# Fitting a minibinder to a cupin, substitution by substitution

A histidine sits just past two consecutive prolines in a loop of our target, a cupin domain-containing protein from Pseudomonadota. That loop and the largely nonpolar strands beside it form the site for a helical minibinder of 75 residues.

Target sequence: MAIPHTHPGQPVDIAAAVAAGALSATALFKSRDLEVIRLLIPAGKGLPPHRVPGEITVQCVSGQIEIGLDGESAQLAPGQLLYLTGDAMHSVLAITDACALVTIALQAPSTVL

Starting binder: SKELRKMIKIHENFLFDVFKDLVAEEKKNNPGASFDKVWEDVLAKIEDMRFLFTGFFDPLVKKIRARLKKHMEEQ

Computed backbone of the complex, before any changes:
């Protein structure tokens, strides 16, 4: 069973140690409009190229992360945040064991019935 | 399309490796549990990765369950 989602107004600890060899993604909460996910990524592992409809941010909490973008890459260190528009193709690679906080906007403007 | 099928395979292999690692860890922490129990506990931990798979998560998970169960039976 995953960690229970935080409730409005209740703080949650973000930083956590990377378990040996295991990548994990844990939603700290998910509302109608937002999902906030903690990623724990062992050195040398990551997320394959993907895209989501909504806007996202990726904040590096600890370690070093490389974000693959179309034809380029960006390095994230603790305290840095990267913004991506909806449908932007990207990948994630942990250079060292890393913790990242991902915020996802869930309401895509073009999804009106 | 051929590009979509390649991307799905890349995501399948990624997700299989994630499940394999988590199942191994869960079995270490709960060695007496059945495969079905371990699977359900791991699936709960992986559900939050659904956003990566844009509408094809459930078919992949079903395929991975079968693939991993066969792998575990060979131990």
């Amino acid at each position: 069973m995953a960690i229970p989602h935080t409730h409005p107004g209740q703080p949650v600890d973000i930083a956590a140690a990377v378990a040996a060899g295991a990548l994990s993604a844990t939603a700290l909460f998910k509302s109608r409009d937002l999902e906030v996910i903690r990623l724990l990524i062992p050195a040398g592992k990551g997320l394959p190229p993907h895209r989501v409809p909504g806007e996202i941010t990726v904040q590096c909490v600890s370690g070093q992360i490389e974000i693959g973008l179309d034809g380029e890459s960006a390095q994230l260190a603790p305290g840095q945040l990267l913004y991506l528009t909806g449908d932007a193709m990207h990948s994630v690679l942990a250079i060292t064991d890393a913790c990242a906080l991902v915020t996802i906007a869930l309401q895509a403007p073009s999804t009106v019935l | 399309s051929k590009e979509l099928r390649k991307m799905i395979k890349i995501h399948e292999n990624f997700l299989f490796d994630v499940f394999k690692d988590l199942v191994a860890e869960e079995k270490k922490n709960n060695p007496g549990a059945s495969f079905d129990k371990v699977w359900e506990d791991v699936l709960a931990k992986i559900e939050d990765m659904r956003f990566l798979f844009t509408g094809f998560f459930d078919p992949l998970v079903k395929k991975i369950r079968a693939r991993l169960k066969k792998h575990m039976e060979e131990q």

Every structure and outcome here comes from computation, not from measurement.

In the starting model, the binder's first helix lies against target Leu23 and the Leu47–Pro49 stretch. Its second helix reaches the target's Thr26, Ala27, Ile37, Ile104 and that loop histidine, His50. Each new design is compared with the working design, the best one so far.

## Design 1: F14R+F51L

Binder Phe14 rests against target Leu23, Leu47 and Pro48, while binder Phe51 meets target Ile37 and Ile104. Changing them to arginine and leucine is predicted to weaken binding sharply, and no reliable complex emerges. A charge in a greasy patch or the loss of either ring could be responsible.

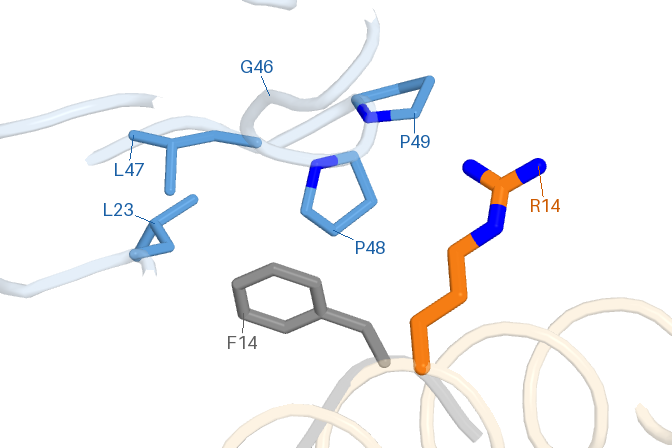
F14R near target Leu23, Leu47 and Pro48, with the old side chain gray, the new one orange and target residues blue. In every panel, a dashed line is a polar contact in that particular model; a bond that most other predictions lack is treated as absent in the text.

## Design 2: F57Y

Binder Phe57, in the third helix, has no consistent contact with the target, and tyrosine adds just a hydroxyl. The design ranks far worse. Its placement on the target becomes uncertain, which the contacts do not explain.

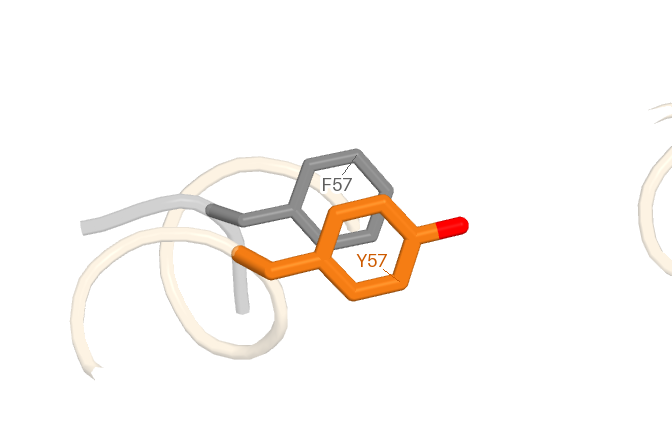
F57Y, with no target residue close enough to draw.

## Design 3: K37A+L52Q

Both substitutions fall in the binder's second helix, where Lys37 makes no lasting target contact and Leu52 nestles against target Leu47 and His50. The pair is predicted to be very damaging, leaving no dependable binding mode. Polar glutamine in a nonpolar contact is the likelier cause, though it is not tested alone.

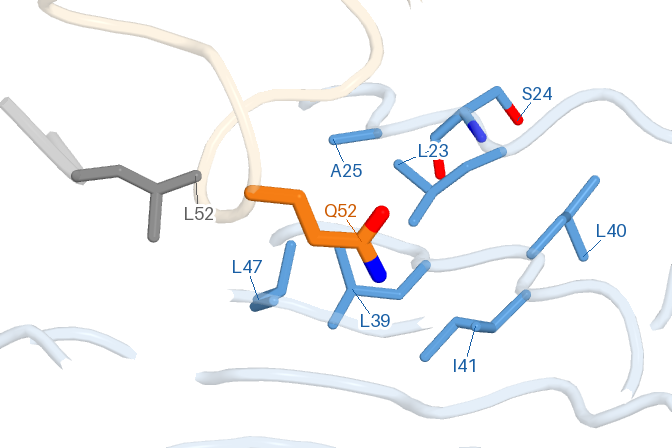
L52Q, with target residues including Leu23, Leu39 and Leu47.

## Design 4: K37V+H71F

Binder Lys37 now becomes valine, and His71 in the third helix becomes phenylalanine. Neither original residue steadily touches the target. The result ranks better and becomes the working design. The new side chains also stay off the interface, so any benefit may come through the binder's own structure, from either substitution or both.

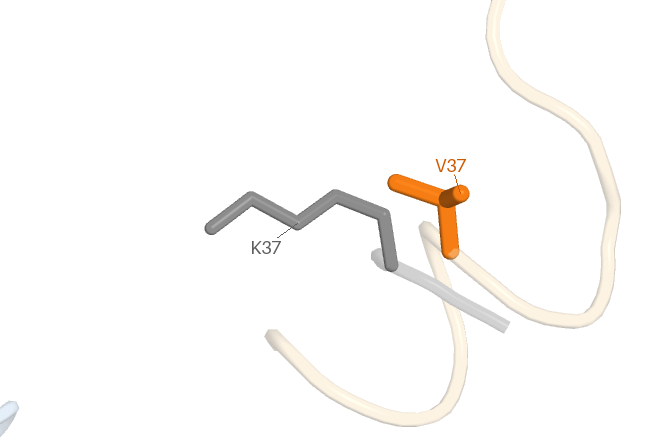
K37V, with no target residue within drawing range.

## Design 5: V42I

Binder Val42 lies in the second helix without a regular target partner. Isoleucine is predicted to be tolerated, ranking about the same, and is not kept. It finds no partner either, which probably explains why one extra carbon matters so little.

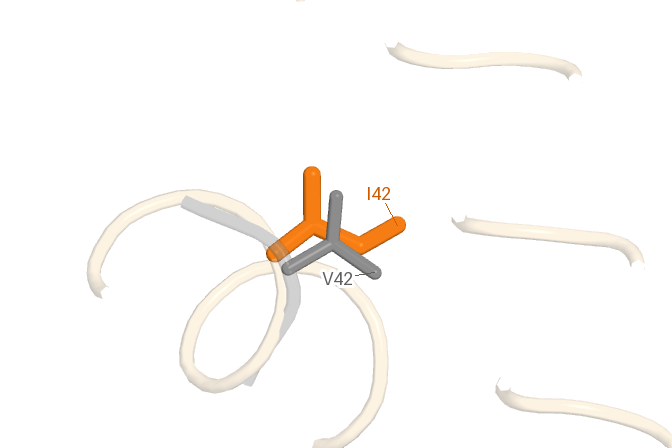
V42I, with no target residue near enough to show.

## Design 6: L22M+D48Y

Binder Leu22 only grazes target Ala22. Binder Asp48 sits against target Thr26 and Ala27 and hydrogen-bonds to the Ala27 backbone. With methionine and tyrosine in their places, the design ranks far worse and cannot be placed with confidence. Losing aspartate's hydrogen bond is a plausible reason, but methionine may contribute.

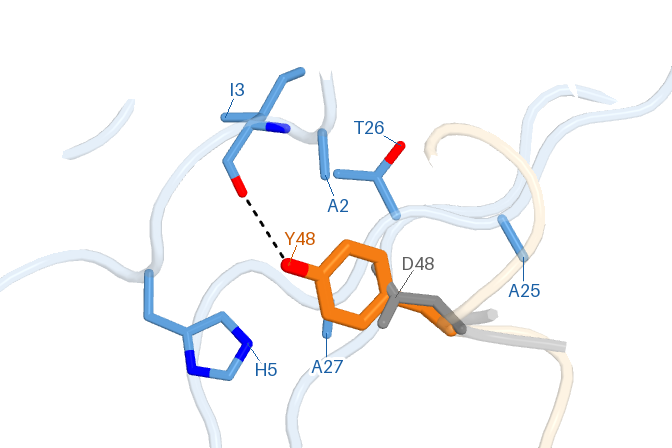
D48Y, with target residues including Ala25, Thr26 and Ala27.

## Design 7: M7Y+D48Y

Tyrosine again replaces Asp48, this time alongside a tyrosine for binder Met7, which leans on target Pro49. This combination is predicted to weaken binding greatly, and it yields no trustworthy complex. Suspicion falls on the shared D48Y, although neither design isolates it.

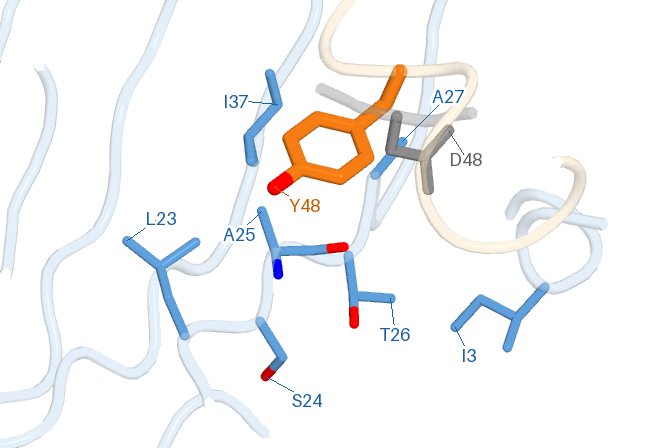
D48Y, with target Leu23 through Ala27, Ile3 and Ile37.

## Design 8: D48W

Here binder Asp48, the partner of target Thr26 and Ala27, changes alone. Tryptophan is predicted to be severely damaging, with no settled position for the binder. A short carboxylate can accept a hydrogen bond from the strand's backbone, while a bulky indole cannot and may also crowd it.

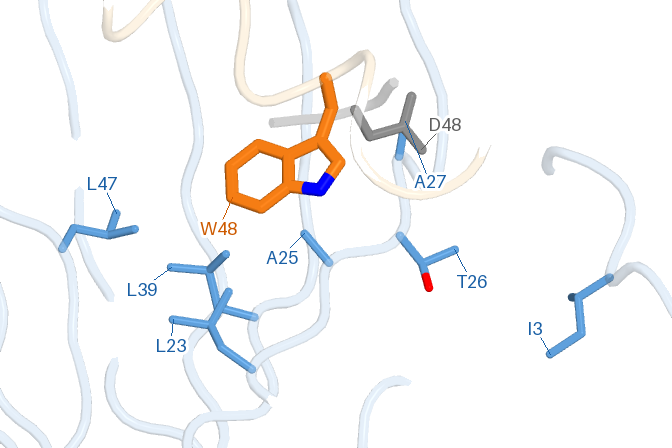
D48W, with target residues including Ala25, Thr26, Ala27 and Leu39.

## Design 9: L52Y

Tyrosine takes the place of binder Leu52, which contacts target Leu47 and His50. The design ranks far worse, and its docking is unreliable. The space beside the histidine probably suits a compact aliphatic side chain better than a long ring with a polar tip.

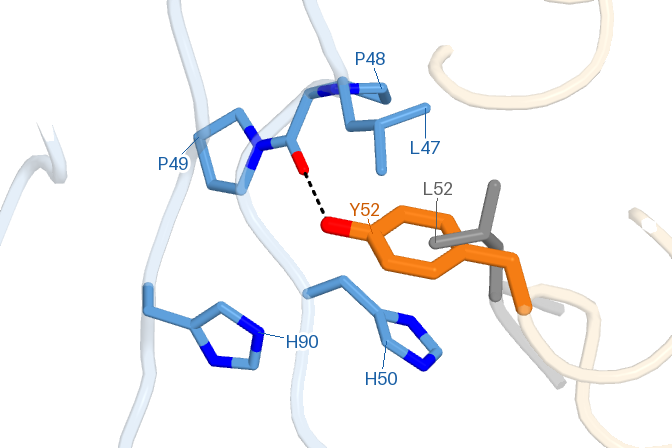
L52Y, with target Leu47 through His50 and His90.

## Design 10: M7P+M49Y

Binder Met7 touches target Pro49, and binder Met49 lies along target Leu23, Ser24 and Ala25. Substituting proline and tyrosine is predicted to weaken binding substantially. No convincing complex remains. Proline may disrupt the first helix, tyrosine may be too rigid for methionine's space, or both.

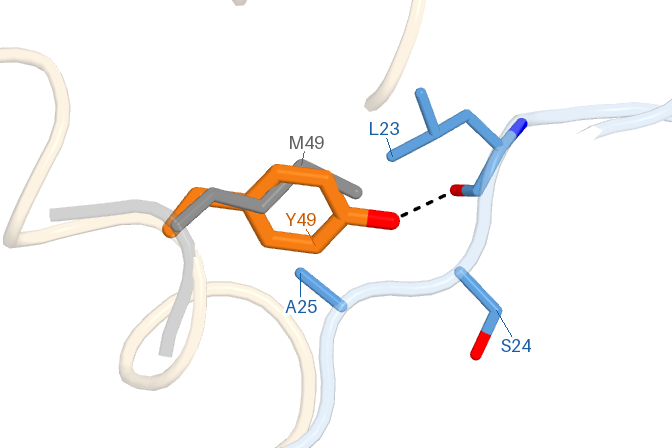
M49Y beside target Leu23, Ser24 and Ala25.

## Design 11: L22Q

Binder Leu22, in the first helix, just brushes target Ala22. Glutamine here is predicted to strengthen binding, and it joins the working design. The new side chain hydrogen-bonds to the backbone of target Leu23, so a polar interaction seems to be worth more than a marginal greasy one.

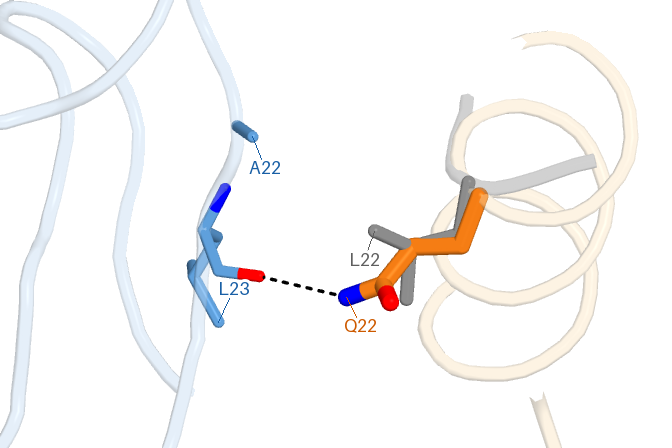
L22Q beside target Ala22 and Leu23.

## Design 12: H11F

Binder His11 rests on target Pro48 and hydrogen-bonds to the backbone of Pro49. The phenylalanine version ranks far worse, with no well-defined binding mode. Phenylalanine keeps a ring but has no nitrogen to donate that bond, suggesting that aromatic packing alone is not enough.

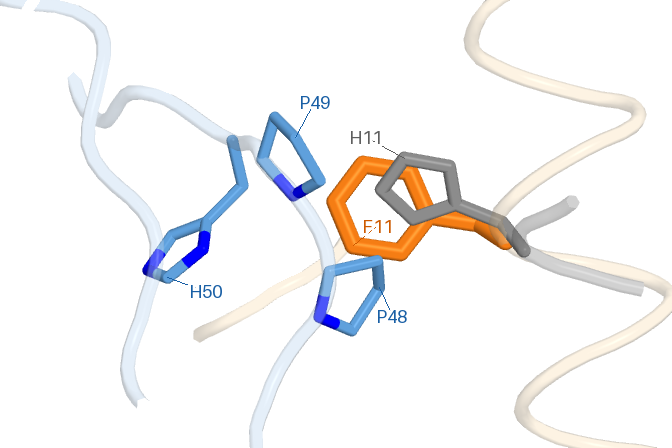
H11F beside target Pro48, Pro49 and His50.

## Design 13: F14V+D48E

Valine shrinks binder Phe14, which covers target Leu23, Leu47 and Pro48. Glutamate lengthens binder Asp48, which bonds to target Ala27. Together they are predicted to be highly damaging, and the complex is left uncertain. Valine may underfill the patch, or glutamate may overshoot the backbone despite keeping the charge.

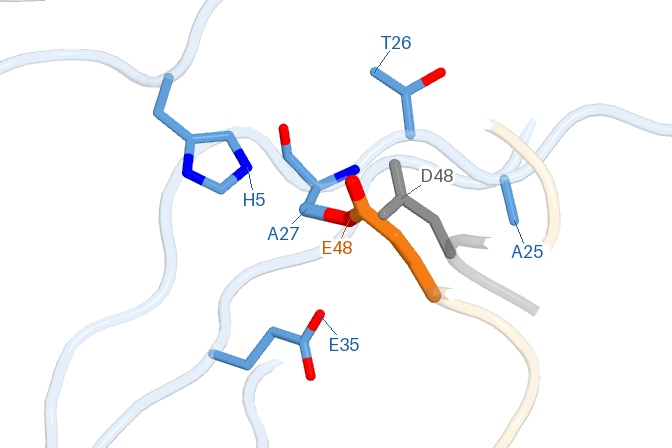
D48E, with target residues including Thr26, Ala27 and Glu35.

## Design 14: M49A+L52Y

Alanine trims binder Met49, which lies along target Leu23 to Ala25, while tyrosine replaces binder Leu52 beside target Leu47 and His50. This design ranks far worse and has no reliable placement. L52Y did the same by itself, so we learn little about alanine.

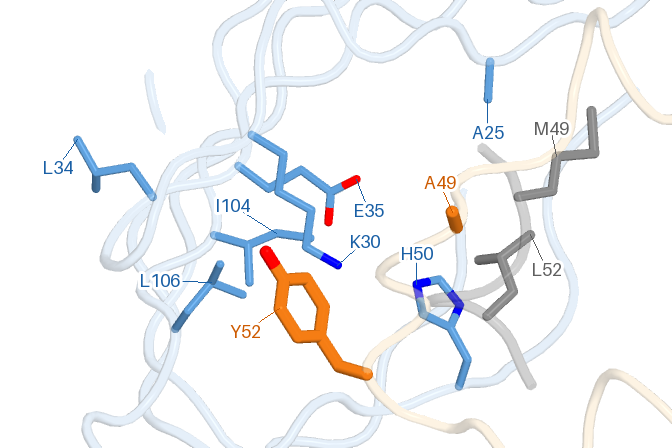
L52Y and M49A, with target residues including Ala25, His50 and Ile104.

## Design 15: V42I+L52V

Isoleucine returns at binder position 42, off the interface, and valine shortens Leu52, the partner of target Leu47 and His50. The pair is predicted to be advantageous, and both carry forward.

Val52 keeps those two contacts and adds target Pro48, while binder Phe51 picks up target Leu47. Three contacts disappear: binder Met7 with target Pro49, binder Met49 with target Leu23, and the salt bridge from binder Asp21 to target Lys45. The interface appears to resettle around a smaller aliphatic residue, though valine is not tested alone.

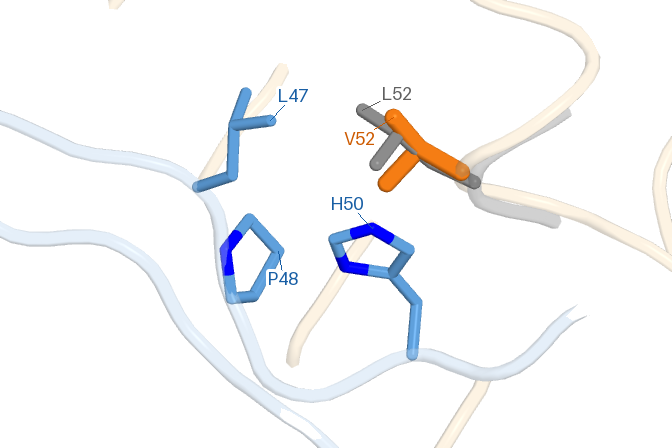
L52V beside target Leu47, Pro48 and His50.

## Design 16: V52L+E74A

Binder Val52, touching target Leu47, Pro48 and His50, reverts to leucine. Binder Glu74, which has no stable target contact, becomes alanine. The combination is predicted to strengthen binding and becomes the working design.

Leu52 holds Leu47 and His50 but not Pro48, and Phe51 gives up Leu47. Binder Thr54 hydrogen-bonds to the backbone of target Arg51, as it did at the start, while Ala74 stays clear of the target. The recovered bond may help, but neither substitution can claim the gain alone.

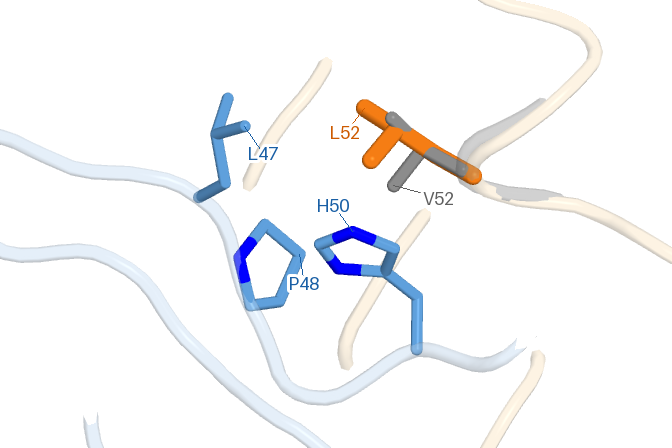
V52L beside target Leu47, Pro48 and His50.

## What this target wants from a binder

Design 16 is the best overall. It carries L22Q+K37V+V42I+H71F+E74A, ranks far better than the start and has a confidently predicted interface.

Final binder: SKELRKMIKIHENFLFDVFKDQVAEEKKNNPGASFDVVWEDILAKIEDMRFLFTGFFDPLVKKIRARLKKFMEAQ

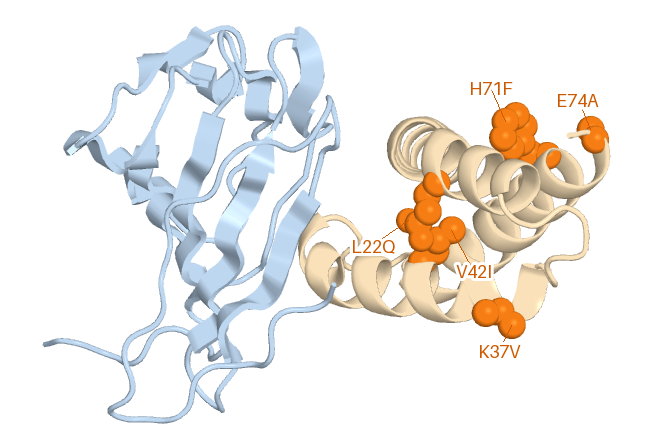
The final complex, with the target pale blue, the binder pale orange and side chains that differ from the start as orange spheres.

The predictions favor a nonpolar center. Binder Phe14 covers target Leu23, Leu47 and Pro48, with binder Val18 also on Leu23 and Met49 on target Ala25. Binder Phe51 meets target Ile37, His50 and Ile104. Position 52, against target Leu47 and His50, appears to need a compact aliphatic side chain, either leucine or valine.

They also favor polar side chains that reach the target's backbone: binder His11 to Pro49, Asp48 to Ala27 and Thr54 to Arg51. Glutamine is preferred over leucine at 22, although its hydrogen bond is not among the final model's main contacts. The other retained substitutions lie off the interface.

The clearest things to avoid are phenylalanine at 11, tryptophan at 48 and tyrosine at 52 or 57, each predicted to be very damaging alone. Replacing Met7, Phe14, Met49 or Phe51 also looks risky, but that evidence comes only from paired substitutions.